The target is eukaryotic translation initiation factor 4C, possibly only one domain of it.

Target sequence: KPSGKGGKNRRRGKNENESEKRELVFKEDGQEYAQVIKMLGNGRLEAMCFDGVKRLCHIRGKLRKKVWINTSDIILVGLRDYQDNKADVILKYNADEARSLKAYGELPEHGEDHLSPGVQDQPG

Starting nanobody, the first template, with residues numbered straight along the chain: QVKLEESGGGLVQAGRSLRLSCAASEHFSSIYKMGWFRQAPGKERESVAVILIGSGRTSYADSVKGRFTISRDNAKKTLYLQMNSLKPEDTAVYYCAATLRSSPFDISWGQGTQVTVSS

A model of the two together, with the target as the first chain:
Amino acid sequence: KPSGKGGKNRRRGKNENESEKRELVFKEDGQEYAQVIKMLGNGRLEAMCFDGVKRLCHIRGKLRKKVWINTSDIILVGLRDYQDNKADVILKYNADEARSLKAYGELPEHGEDHLSPGVQDQPG
Amino acid sequence: QVKLEESGGGLVQAGRSLRLSCAASEHFSSIYKMGWFRQAPGKERESVAVILIGSGRTSYADSVKGRFTISRDNAKKTLYLQMNSLKPEDTAVYYCAATLRSSPFDISWGQGTQVTVSS
Repeated sequence: KPSGKGGKNRRRGKNENESEKRELVFKEDGQEYAQVIKMLGNGRLEAMCFDGVKRLCHIRGKLRKKVWINTSDIILVGLRDYQDNKADVILKYNADEARSLKAYGELPEHGEDHLSPGVQDQPG
Repeated sequence: QVKLEESGGGLVQAGRSLRLSCAASEHFSSIYKMGWFRQAPGKERESVAVILIGSGRTSYADSVKGRFTISRDNAKKTLYLQMNSLKPEDTAVYYCAATLRSSPFDISWGQGTQVTVSS
């Protein structure tokens, strides 16, 4: 008789291997793309926004439960009307999304190159 | 670095229109974004309109939405700002700005063109 030794509970990798891509989110008025410069702890990070301004960004609690944000990640931030050096993190882009943003012309070609082994280009 | 040359400024009566031009030294394929900024006497330079060259996405300051339109002609390497329904508070030196895709944080500025709106 079967030992129950495990065939039945081979990983349900389907749920862990999300094959469906989420819809790409573009910035809107009052938002900006940014690259994380460093994590500051307590739900804060510093980012270089692609309007050229470094900002202190706050990560709201429910987003902190859903994603890890690391240095060099591409994020979308909401700008504040009266505090030009502060922003709020709206979402983090994964590597495929960042590449798509570059292909659409939303990010520059030389924003951040994620690790694609073997990639080498030279400036100029 | 991109060389930028503005033109089209001048004296205009309130309610009238004016179109600014900005000729760029670089083909737009090498440019990440361009924009128009303005600076009135005694005030800080402020953004007016910006376009991401690759995607065509535009953004405007609230004070000019519905009145100003940014556009470009890739073949002529020229950026435009159509300014309709001008008001005296639009009086300023208008600057063209651009960043290259290879150095997106280094802003190139033009020398500016004066727009004066008489009441």

Nothing here was measured in a lab: the structures are computed, and each effect is called from how a structure prediction model rates the interface.

What happens when a greasy contact becomes a polar one? Leu52 sits in CDR2, the second of the nanobody's three binding loops, and packs against the target's Glu106. The substitution is L52N, which puts an amide side chain in place of a hydrocarbon one.

Prediction: this variant is predicted to bind far more weakly, so the template stays as it is. The model finds no placement for Asn52 that it trusts, leaving no new contacts to read. A likely reason is the loss of leucine's nonpolar surface, which can rest against the carbon portion of a glutamate.

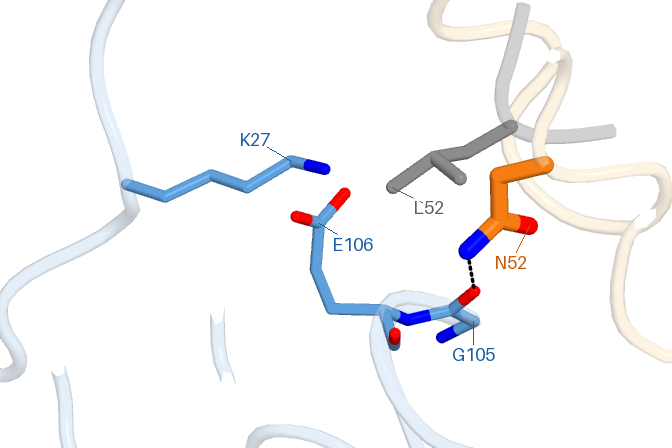
Close-up of L52N, with the old side chain in gray, the new one in orange and the target's Lys27, Gly105 and Glu106 in blue. Dashes in these pictures mark polar contacts in a single prediction; the description keeps to bonds found in a majority of the models.

How much can one hydroxyl matter? Tyr32, in CDR1, packs on the target's Glu106, Leu107 and Pro108, and its side chain hydrogen-bonds to the backbone of Glu106. Y32F keeps the aromatic ring and removes only the hydroxyl.

Prediction: predicted affinity falls sharply, and the template is unchanged. Phe32 gets no reliable position in the model. The ring survives the substitution but the hydrogen-bonding group doesn't, so the lost bond to Glu106 is the probable cause.

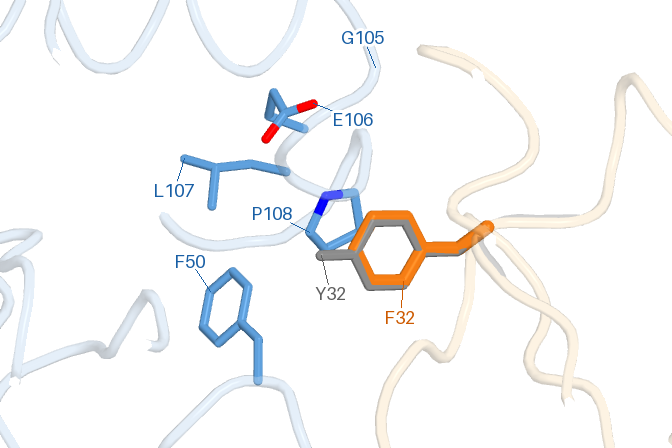
Close-up of Y32F laid onto the earlier design's pose, with the target's Phe50, Gly105, Glu106, Leu107 and Pro108.

Can a residue with no steady contact still be sensitive? Ser59, near the end of CDR2, touches nothing on the target consistently. S59D gives it a negative charge.

Prediction: binding is predicted to be much weaker, and the template is kept. No dependable pose emerges for Asp59. Charge offers a plausible explanation: the target's Asp29 lies in this neighborhood, held by a salt bridge from the nanobody's Lys65, and a second acid nearby would tend to repel it.

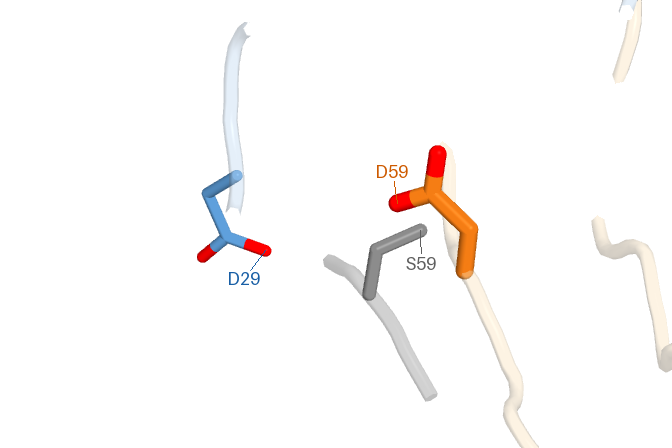
Close-up of S59D, with the target's Asp29.

What if two contact residues lose their side chains together? This variant combines Y32G in CDR1 with L52G in CDR2. Tyr32 supplies the packing and hydrogen bond described above, while Leu52 packs on the target's Glu106.

Prediction: the pair is predicted to bind far more weakly than the template, which carries on unaltered. Neither glycine is placed with confidence. Glycine has no side chain to replace either contact, a loss that probably accounts for the drop, though the pair can't show how much each position contributes.

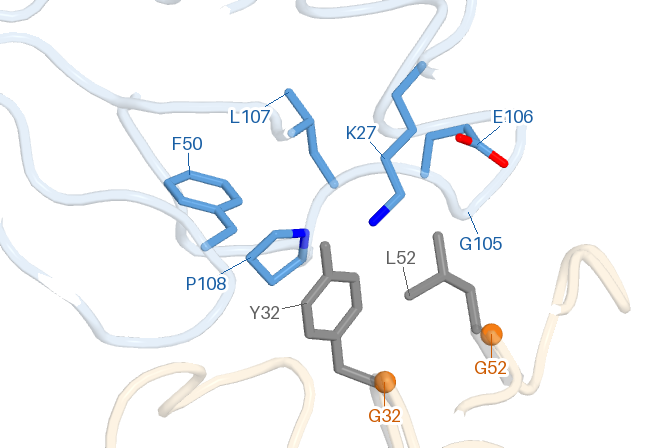
Close-up of Y32G and L52G laid onto the earlier design's pose, with the target's Lys27, Phe50, Gly105, Glu106, Leu107 and Pro108.

Does it matter which positively charged residue sits at position 33? Lys33, in CDR1, uses its side chain to hydrogen-bond to the backbone of the target's Phe50. K33R keeps the charge but changes the group that carries it.

Prediction: predicted binding is far stronger, and this variant becomes the new template. Arg33 now hydrogen-bonds to the backbone of both Phe50 and Asp51 and packs on Asp51. Elsewhere, the nanobody's Tyr32 gains packing on Phe50, Ser55 on Gly105, and Pro104 on His114. Arginine has more hydrogen-bonding groups than lysine, which likely helps it engage two target residues at once.

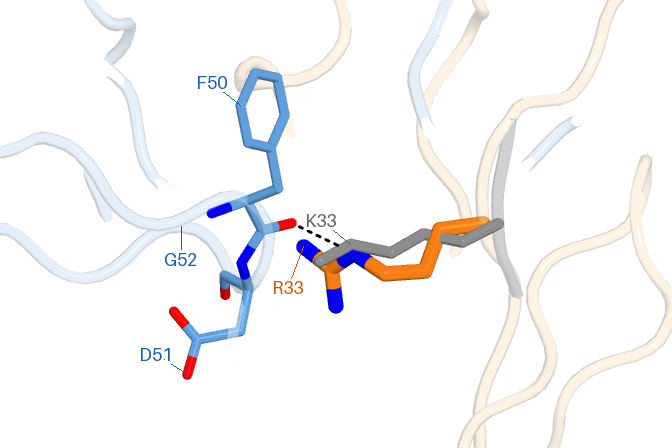
Close-up of K33R, with the old binder laid onto the new pose and the target's Phe50, Asp51 and Gly52.

Could an aromatic ring stand in for a charge? Arg57, in CDR2, forms a salt bridge with the target's Glu106 and packs on Phe26, Lys27 and Glu106. R57F gives up the charge for a flat, nonpolar ring.

Prediction: the variant is predicted to bind much more weakly, and the arginine stays in the template. The model can't settle on a pose for Phe57. Phenylalanine could in principle pack on Phe26, but it can't pair with the acid, so the missing salt bridge is the likeliest culprit.

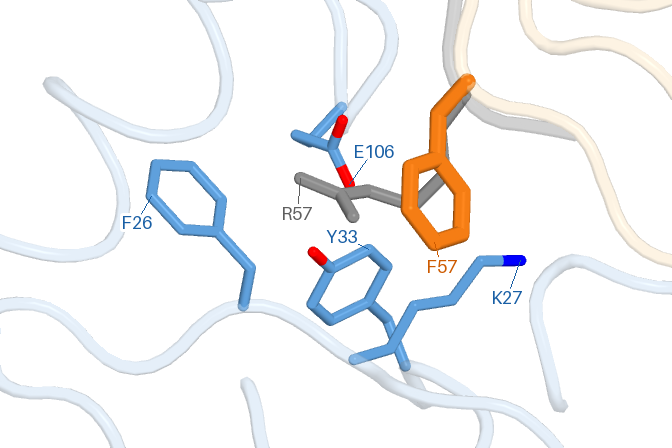
Close-up of R57F laid onto the earlier design's pose, with the target's Phe26, Lys27, Tyr33 and Glu106.

How does this surface respond to two added arginines? S55R falls in CDR2, where Ser55 hydrogen-bonds to the target's Glu106 and packs on Gly105 and Glu106. F105R falls in CDR3, where Phe105 packs on Met48, Phe50, His114 and Pro117.

Prediction: predicted affinity drops steeply, and the template is retained. Neither arginine has a trustworthy placement. Swapping Phe105 for a charged side chain probably costs packing on a largely nonpolar patch, but with both substitutions made at once, the blame can't be divided.

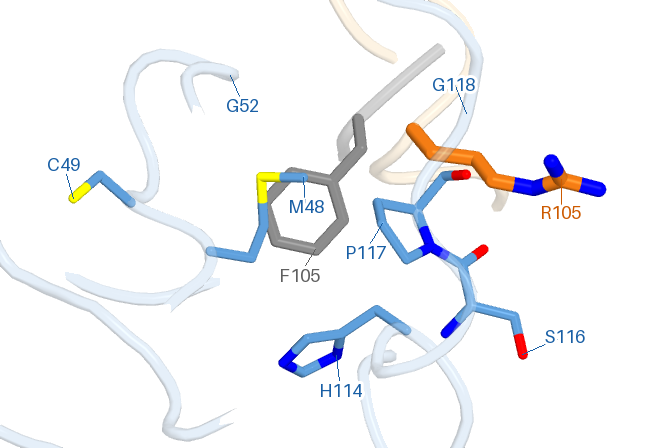
Close-up of F105R laid onto the earlier design's pose, with the target's Met48, Cys49, Gly52, His114, Ser116, Pro117 and Gly118.

Would a longer, greasier side chain improve on a small polar one at position 55? S55M replaces Ser55, with its hydrogen bond to the target's Glu106 and its packing on Gly105 and Glu106, by a flexible nonpolar residue.

Prediction: much weaker binding is predicted, so serine remains in the template. No convincing pose appears for Met55. Methionine's side chain can't replace serine's hydroxyl as a hydrogen-bonding partner for Glu106, and it is also bulkier; either could explain the fall.

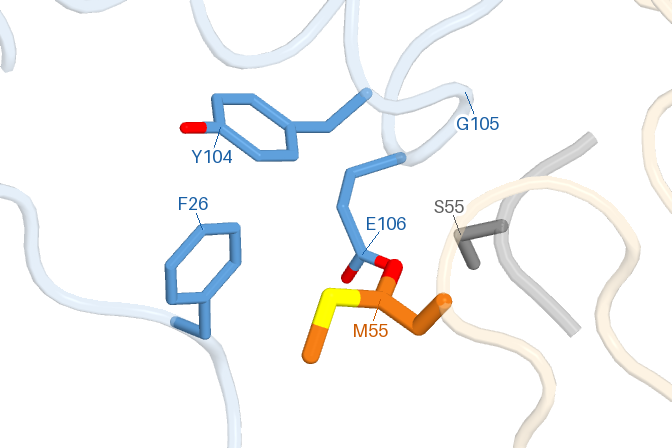
Close-up of S55M, with the target's Phe26, Tyr104, Gly105 and Glu106.

Is a salt bridge always worth keeping? Arg101, in CDR3, packs on the target's Glu109 and forms a salt bridge with it. R101Q removes the positive charge but leaves a side chain that can still hydrogen-bond.

Prediction: this variant is predicted to bind more tightly, and it becomes the template. Gln101 hydrogen-bonds to the backbone of Glu109 in place of the salt bridge. Perhaps a neutral amide suits that backbone contact better, but trading away an attraction between opposite charges would not obviously help, and the contacts don't fully explain the gain.

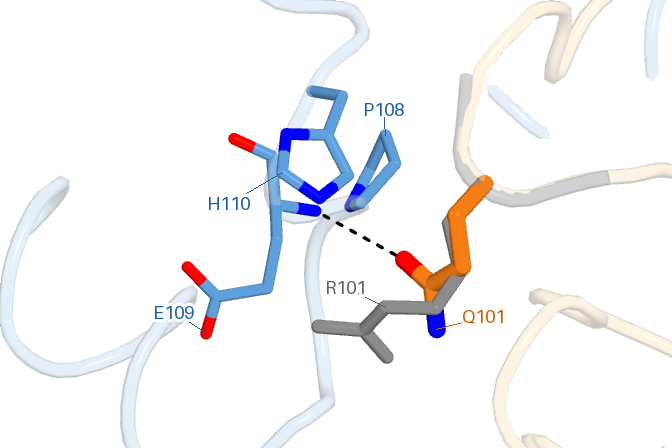
Close-up of R101Q, with the target's Pro108, Glu109 and His110.

Tyr32 sits beside an acid, so would a positive charge serve there? In the current template it packs on the target's Phe50, Glu106, Leu107 and Pro108 and hydrogen-bonds to the backbone of Glu106. Y32K brings a charge opposite to that of Glu106 but removes the ring.

Prediction: predicted binding is far weaker, leaving the template as it was. Lys32 isn't positioned with any certainty. Lysine can form hydrogen bonds, so the loss of aromatic packing on Phe50, Leu107 and Pro108 is the more likely problem.

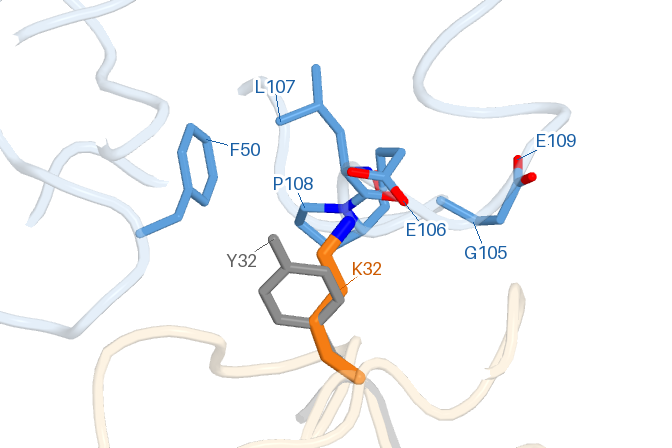
Close-up of Y32K laid onto the earlier design's pose, with the target's Phe50, Gly105, Glu106, Leu107, Pro108 and Glu109.

Can position 55 take a large side chain that still carries a hydroxyl? S55Y tests this in CDR2, where Ser55 touches the target's Gly105 and hydrogen-bonds to Glu106. It comes with I107L in CDR3, a swap between similar nonpolar residues at a site that only grazes the target's Asp51.

Prediction: the combination is predicted to bind far less tightly, and the template holds. Both new residues lack a confident position. Tyrosine is much larger than serine, so crowding at 55 is a reasonable guess, but I107L came along and its share is unknown.

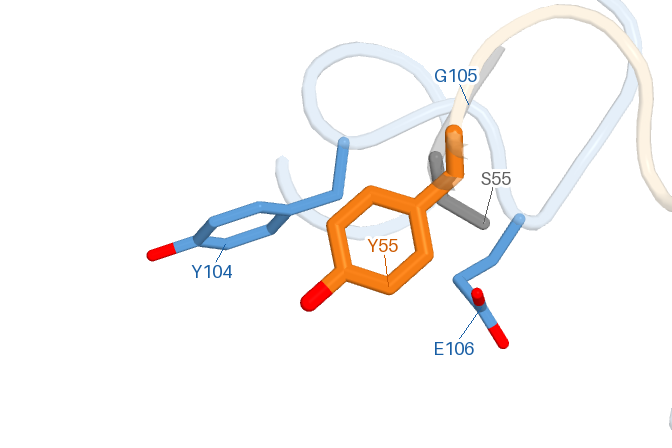
Close-up of S55Y, with the target's Tyr104, Gly105 and Glu106.

What does proline do at position 33, and what does its removal do at 104? R33P takes out the CDR1 arginine that hydrogen-bonds to the backbone of the target's Phe50 and Asp51 and packs on Asp51. P104I changes a CDR3 proline that packs on the target's Pro108.

Prediction: predicted affinity falls by a large margin, and neither substitution enters the template. The model commits to no pose for either residue. Proline's side chain has neither charge nor hydrogen-bonding groups, which probably hurts at 33; what P104I adds to the loss can't be separated.

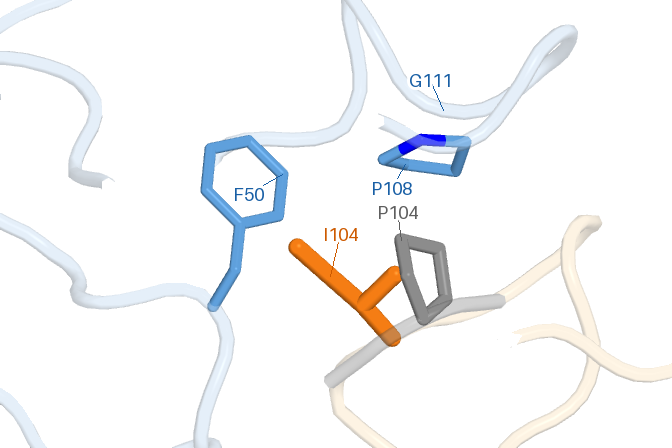
Close-up of P104I laid onto the earlier design's pose, with the target's Phe50, Pro108 and Gly111.

Would a bigger aromatic residue do more at position 32? Y32W replaces the tyrosine that packs on the target's Phe50, Glu106, Leu107 and Pro108 and hydrogen-bonds to the Glu106 backbone. Tryptophan offers a wider ring system without the hydroxyl.

Prediction: much weaker binding is expected, and tyrosine stays. Trp32 has no placement worth trusting. As with phenylalanine, the aromatic character remains while tyrosine's hydroxyl is gone; the extra bulk may hurt too.

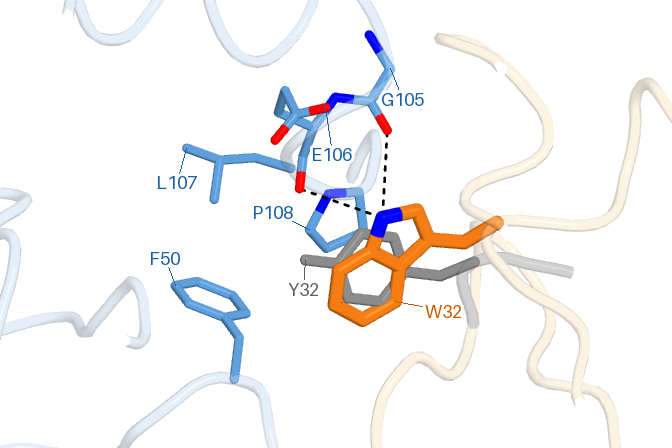
Close-up of Y32W, with the target's Phe50, Gly105, Glu106, Leu107 and Pro108.

What if position 55 stays fairly small but loses its polarity? S55V exchanges the serine that hydrogen-bonds to the target's Glu106, and packs on Gly105 and Glu106, for a compact nonpolar residue.

Prediction: the variant is predicted to bind far more weakly, and the template keeps its serine. This time the new contacts are visible: Val55 packs on the target's Tyr104 and Gly105, but its link to Glu106 is gone, and the nanobody's Arg57 loses its packing on Phe26. Valine's side chain can't hydrogen-bond, so the missing bond to Glu106 is the likely cause.

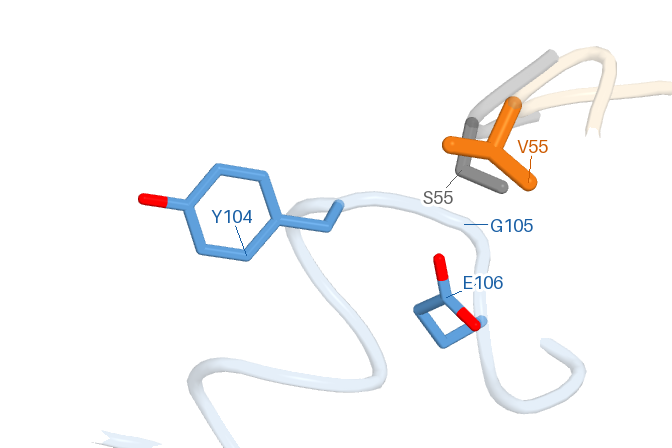
Close-up of S55V, with the target's Tyr104, Gly105 and Glu106.

Can the interface do without a side chain at position 57? R57G strips away the CDR2 arginine that forms a salt bridge with the target's Glu106 and packs on Phe26, Lys27 and Glu106. S102N accompanies it in CDR3, where Ser102 makes only marginal contact with the target's His110.

Prediction: predicted binding weakens greatly, and the template is unchanged. Gly57 makes no steady contact with the target, and Asn102 lightly brushes Gly111. Phe105 picks up packing on Leu115, evidently without making up the difference. The lost salt bridge is the probable reason, although S102N may contribute.

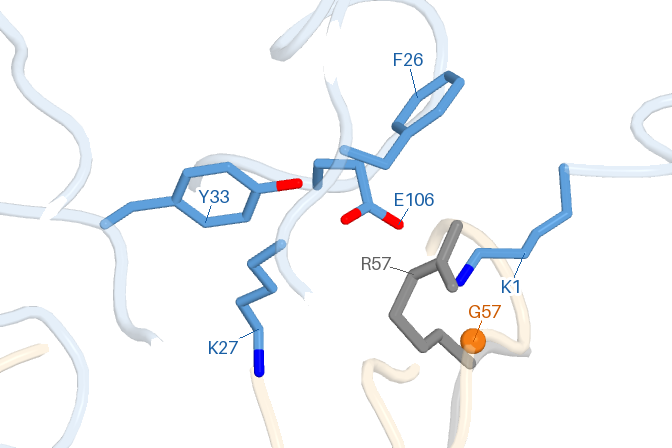
Close-up of R57G, with the target's Lys1, Phe26, Lys27, Tyr33 and Glu106.

If a polar residue replaced Leu52 poorly or well, how would an aromatic one compare? L52Y puts a large ring with a hydroxyl where leucine packs on the target's Glu106.

Prediction: a large drop in affinity is predicted, and leucine stays in the template. Tyr52 can't be placed with confidence. Tyrosine has plenty of surface for packing, so its greater size is the more plausible difficulty.

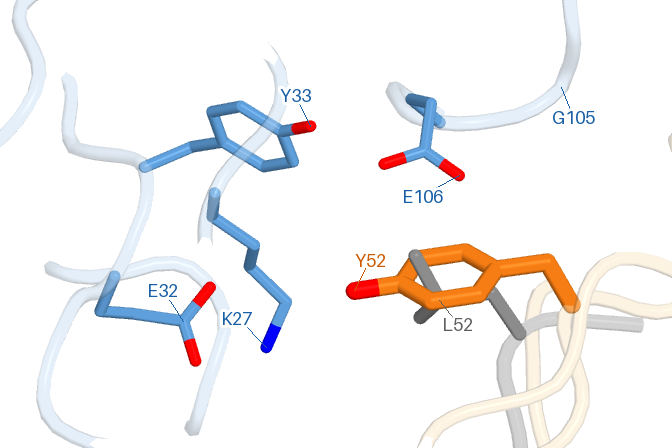
Close-up of L52Y, with the target's Lys27, Glu32, Tyr33, Gly105 and Glu106.

Could a nonpolar side chain without a ring fill the role of Tyr32? Y32L would have to replace packing on the target's Phe50, Glu106, Leu107 and Pro108, plus the hydrogen bond to the Glu106 backbone. It is paired with D106L in CDR3, where the nanobody's Asp106 has only a fleeting contact with the target's Gln120.

Prediction: the pair is predicted to bind far more weakly, and the template stands. Neither leucine has a settled pose. Leucine lacks both the ring and the hydroxyl of tyrosine, a likely handicap at 32, but the effect of D106L is tangled up with it.

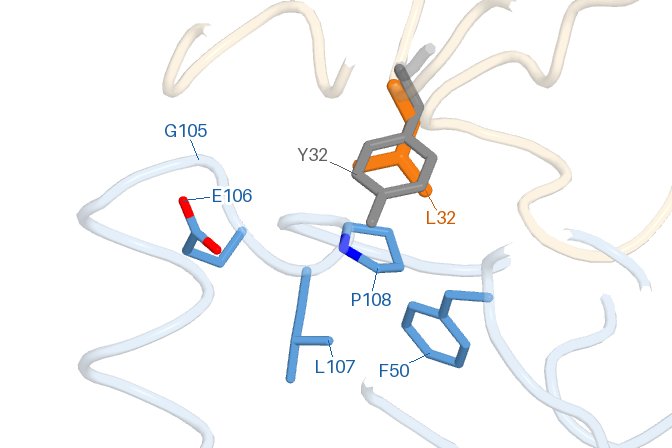
Close-up of Y32L, with the target's Phe50, Gly105, Glu106, Leu107 and Pro108.

What can two conservative changes do at the edge of the interface? S59T, in CDR2, keeps a small, neutral side chain with a hydroxyl where Ser59 only skims the target's Asp29. I107M, in CDR3, exchanges one nonpolar residue for another where Ile107 has a slight contact with Asp51.

Prediction: predicted affinity rises, and both substitutions join the template. Thr59 still only skims Asp29, while Met107 has no steady contact at all. These contacts don't explain the improvement, and the credit can't be assigned to either change.

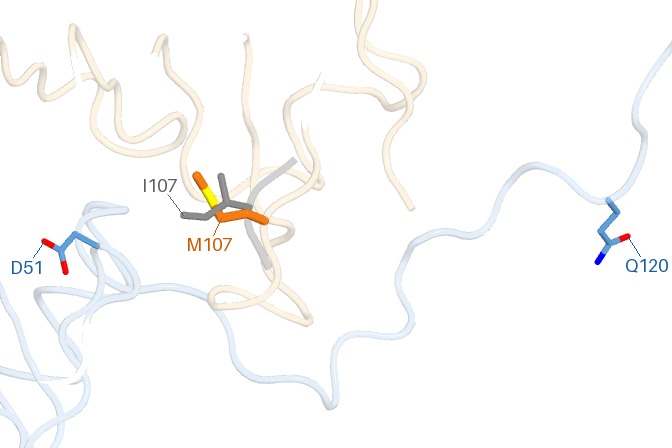
Close-up of I107M, with the target's Asp51 and Gln120.

That template is the best design overall. It carries K33R, R101Q, S59T and I107M, and is predicted to bind far more tightly than the starting nanobody, through an interface the model places with confidence.

Final nanobody sequence: QVKLEESGGGLVQAGRSLRLSCAASEHFSSIYRMGWFRQAPGKERESVAVILIGSGRTTYADSVKGRFTISRDNAKKTLYLQMNSLKPEDTAVYYCAATLQSSPFDMSWGQGTQVTVSS

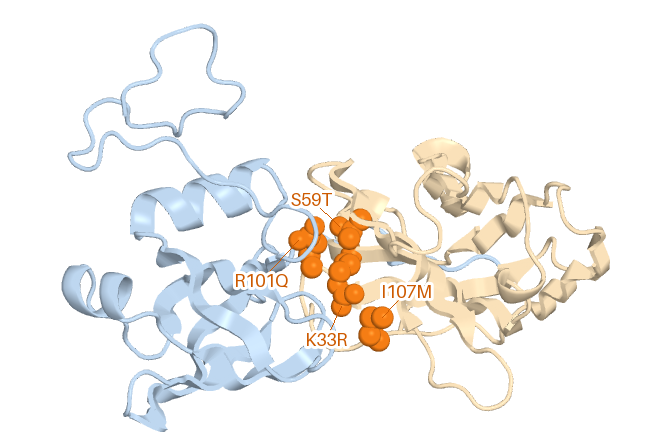
The whole final complex, with the target in pale blue, the binder in pale orange and the side chains that differ from the start as orange spheres.

What does this target want from a binder? The predictions favor a cluster of complementary side chains around its Glu106. Position 32 favors tyrosine, with both its ring and its hydroxyl: phenylalanine, tryptophan and lysine each fall far short alone. Position 52 favors leucine over polar asparagine or bulky tyrosine. Position 55 favors serine, small and able to hydrogen-bond; valine and methionine do much worse, and the larger arginine and tyrosine appear only in losing pairs. Position 57 favors arginine, whose charge answers that of Glu106.

Around this cluster, position 33 favors arginine over lysine for reaching the backbone of the target's Phe50 and Asp51. Position 101 favors glutamine over arginine beside Glu109, a reminder that a salt bridge isn't automatically the better choice. In CDR3, Phe105 covers Met48 and Phe50 while Pro104 packs on Pro108. Keeping both is sensible, though each was changed only alongside another residue. Lys65 pairs with Asp29 and was never varied.

The predictions advise against a negative charge at position 59, near Asp29; threonine is acceptable there, at least together with methionine at 107. Position 107 itself remains unclear, since it changed only in pairs. More broadly, they favor preserving the polar contacts to Glu106 over adding bulk or grease around it.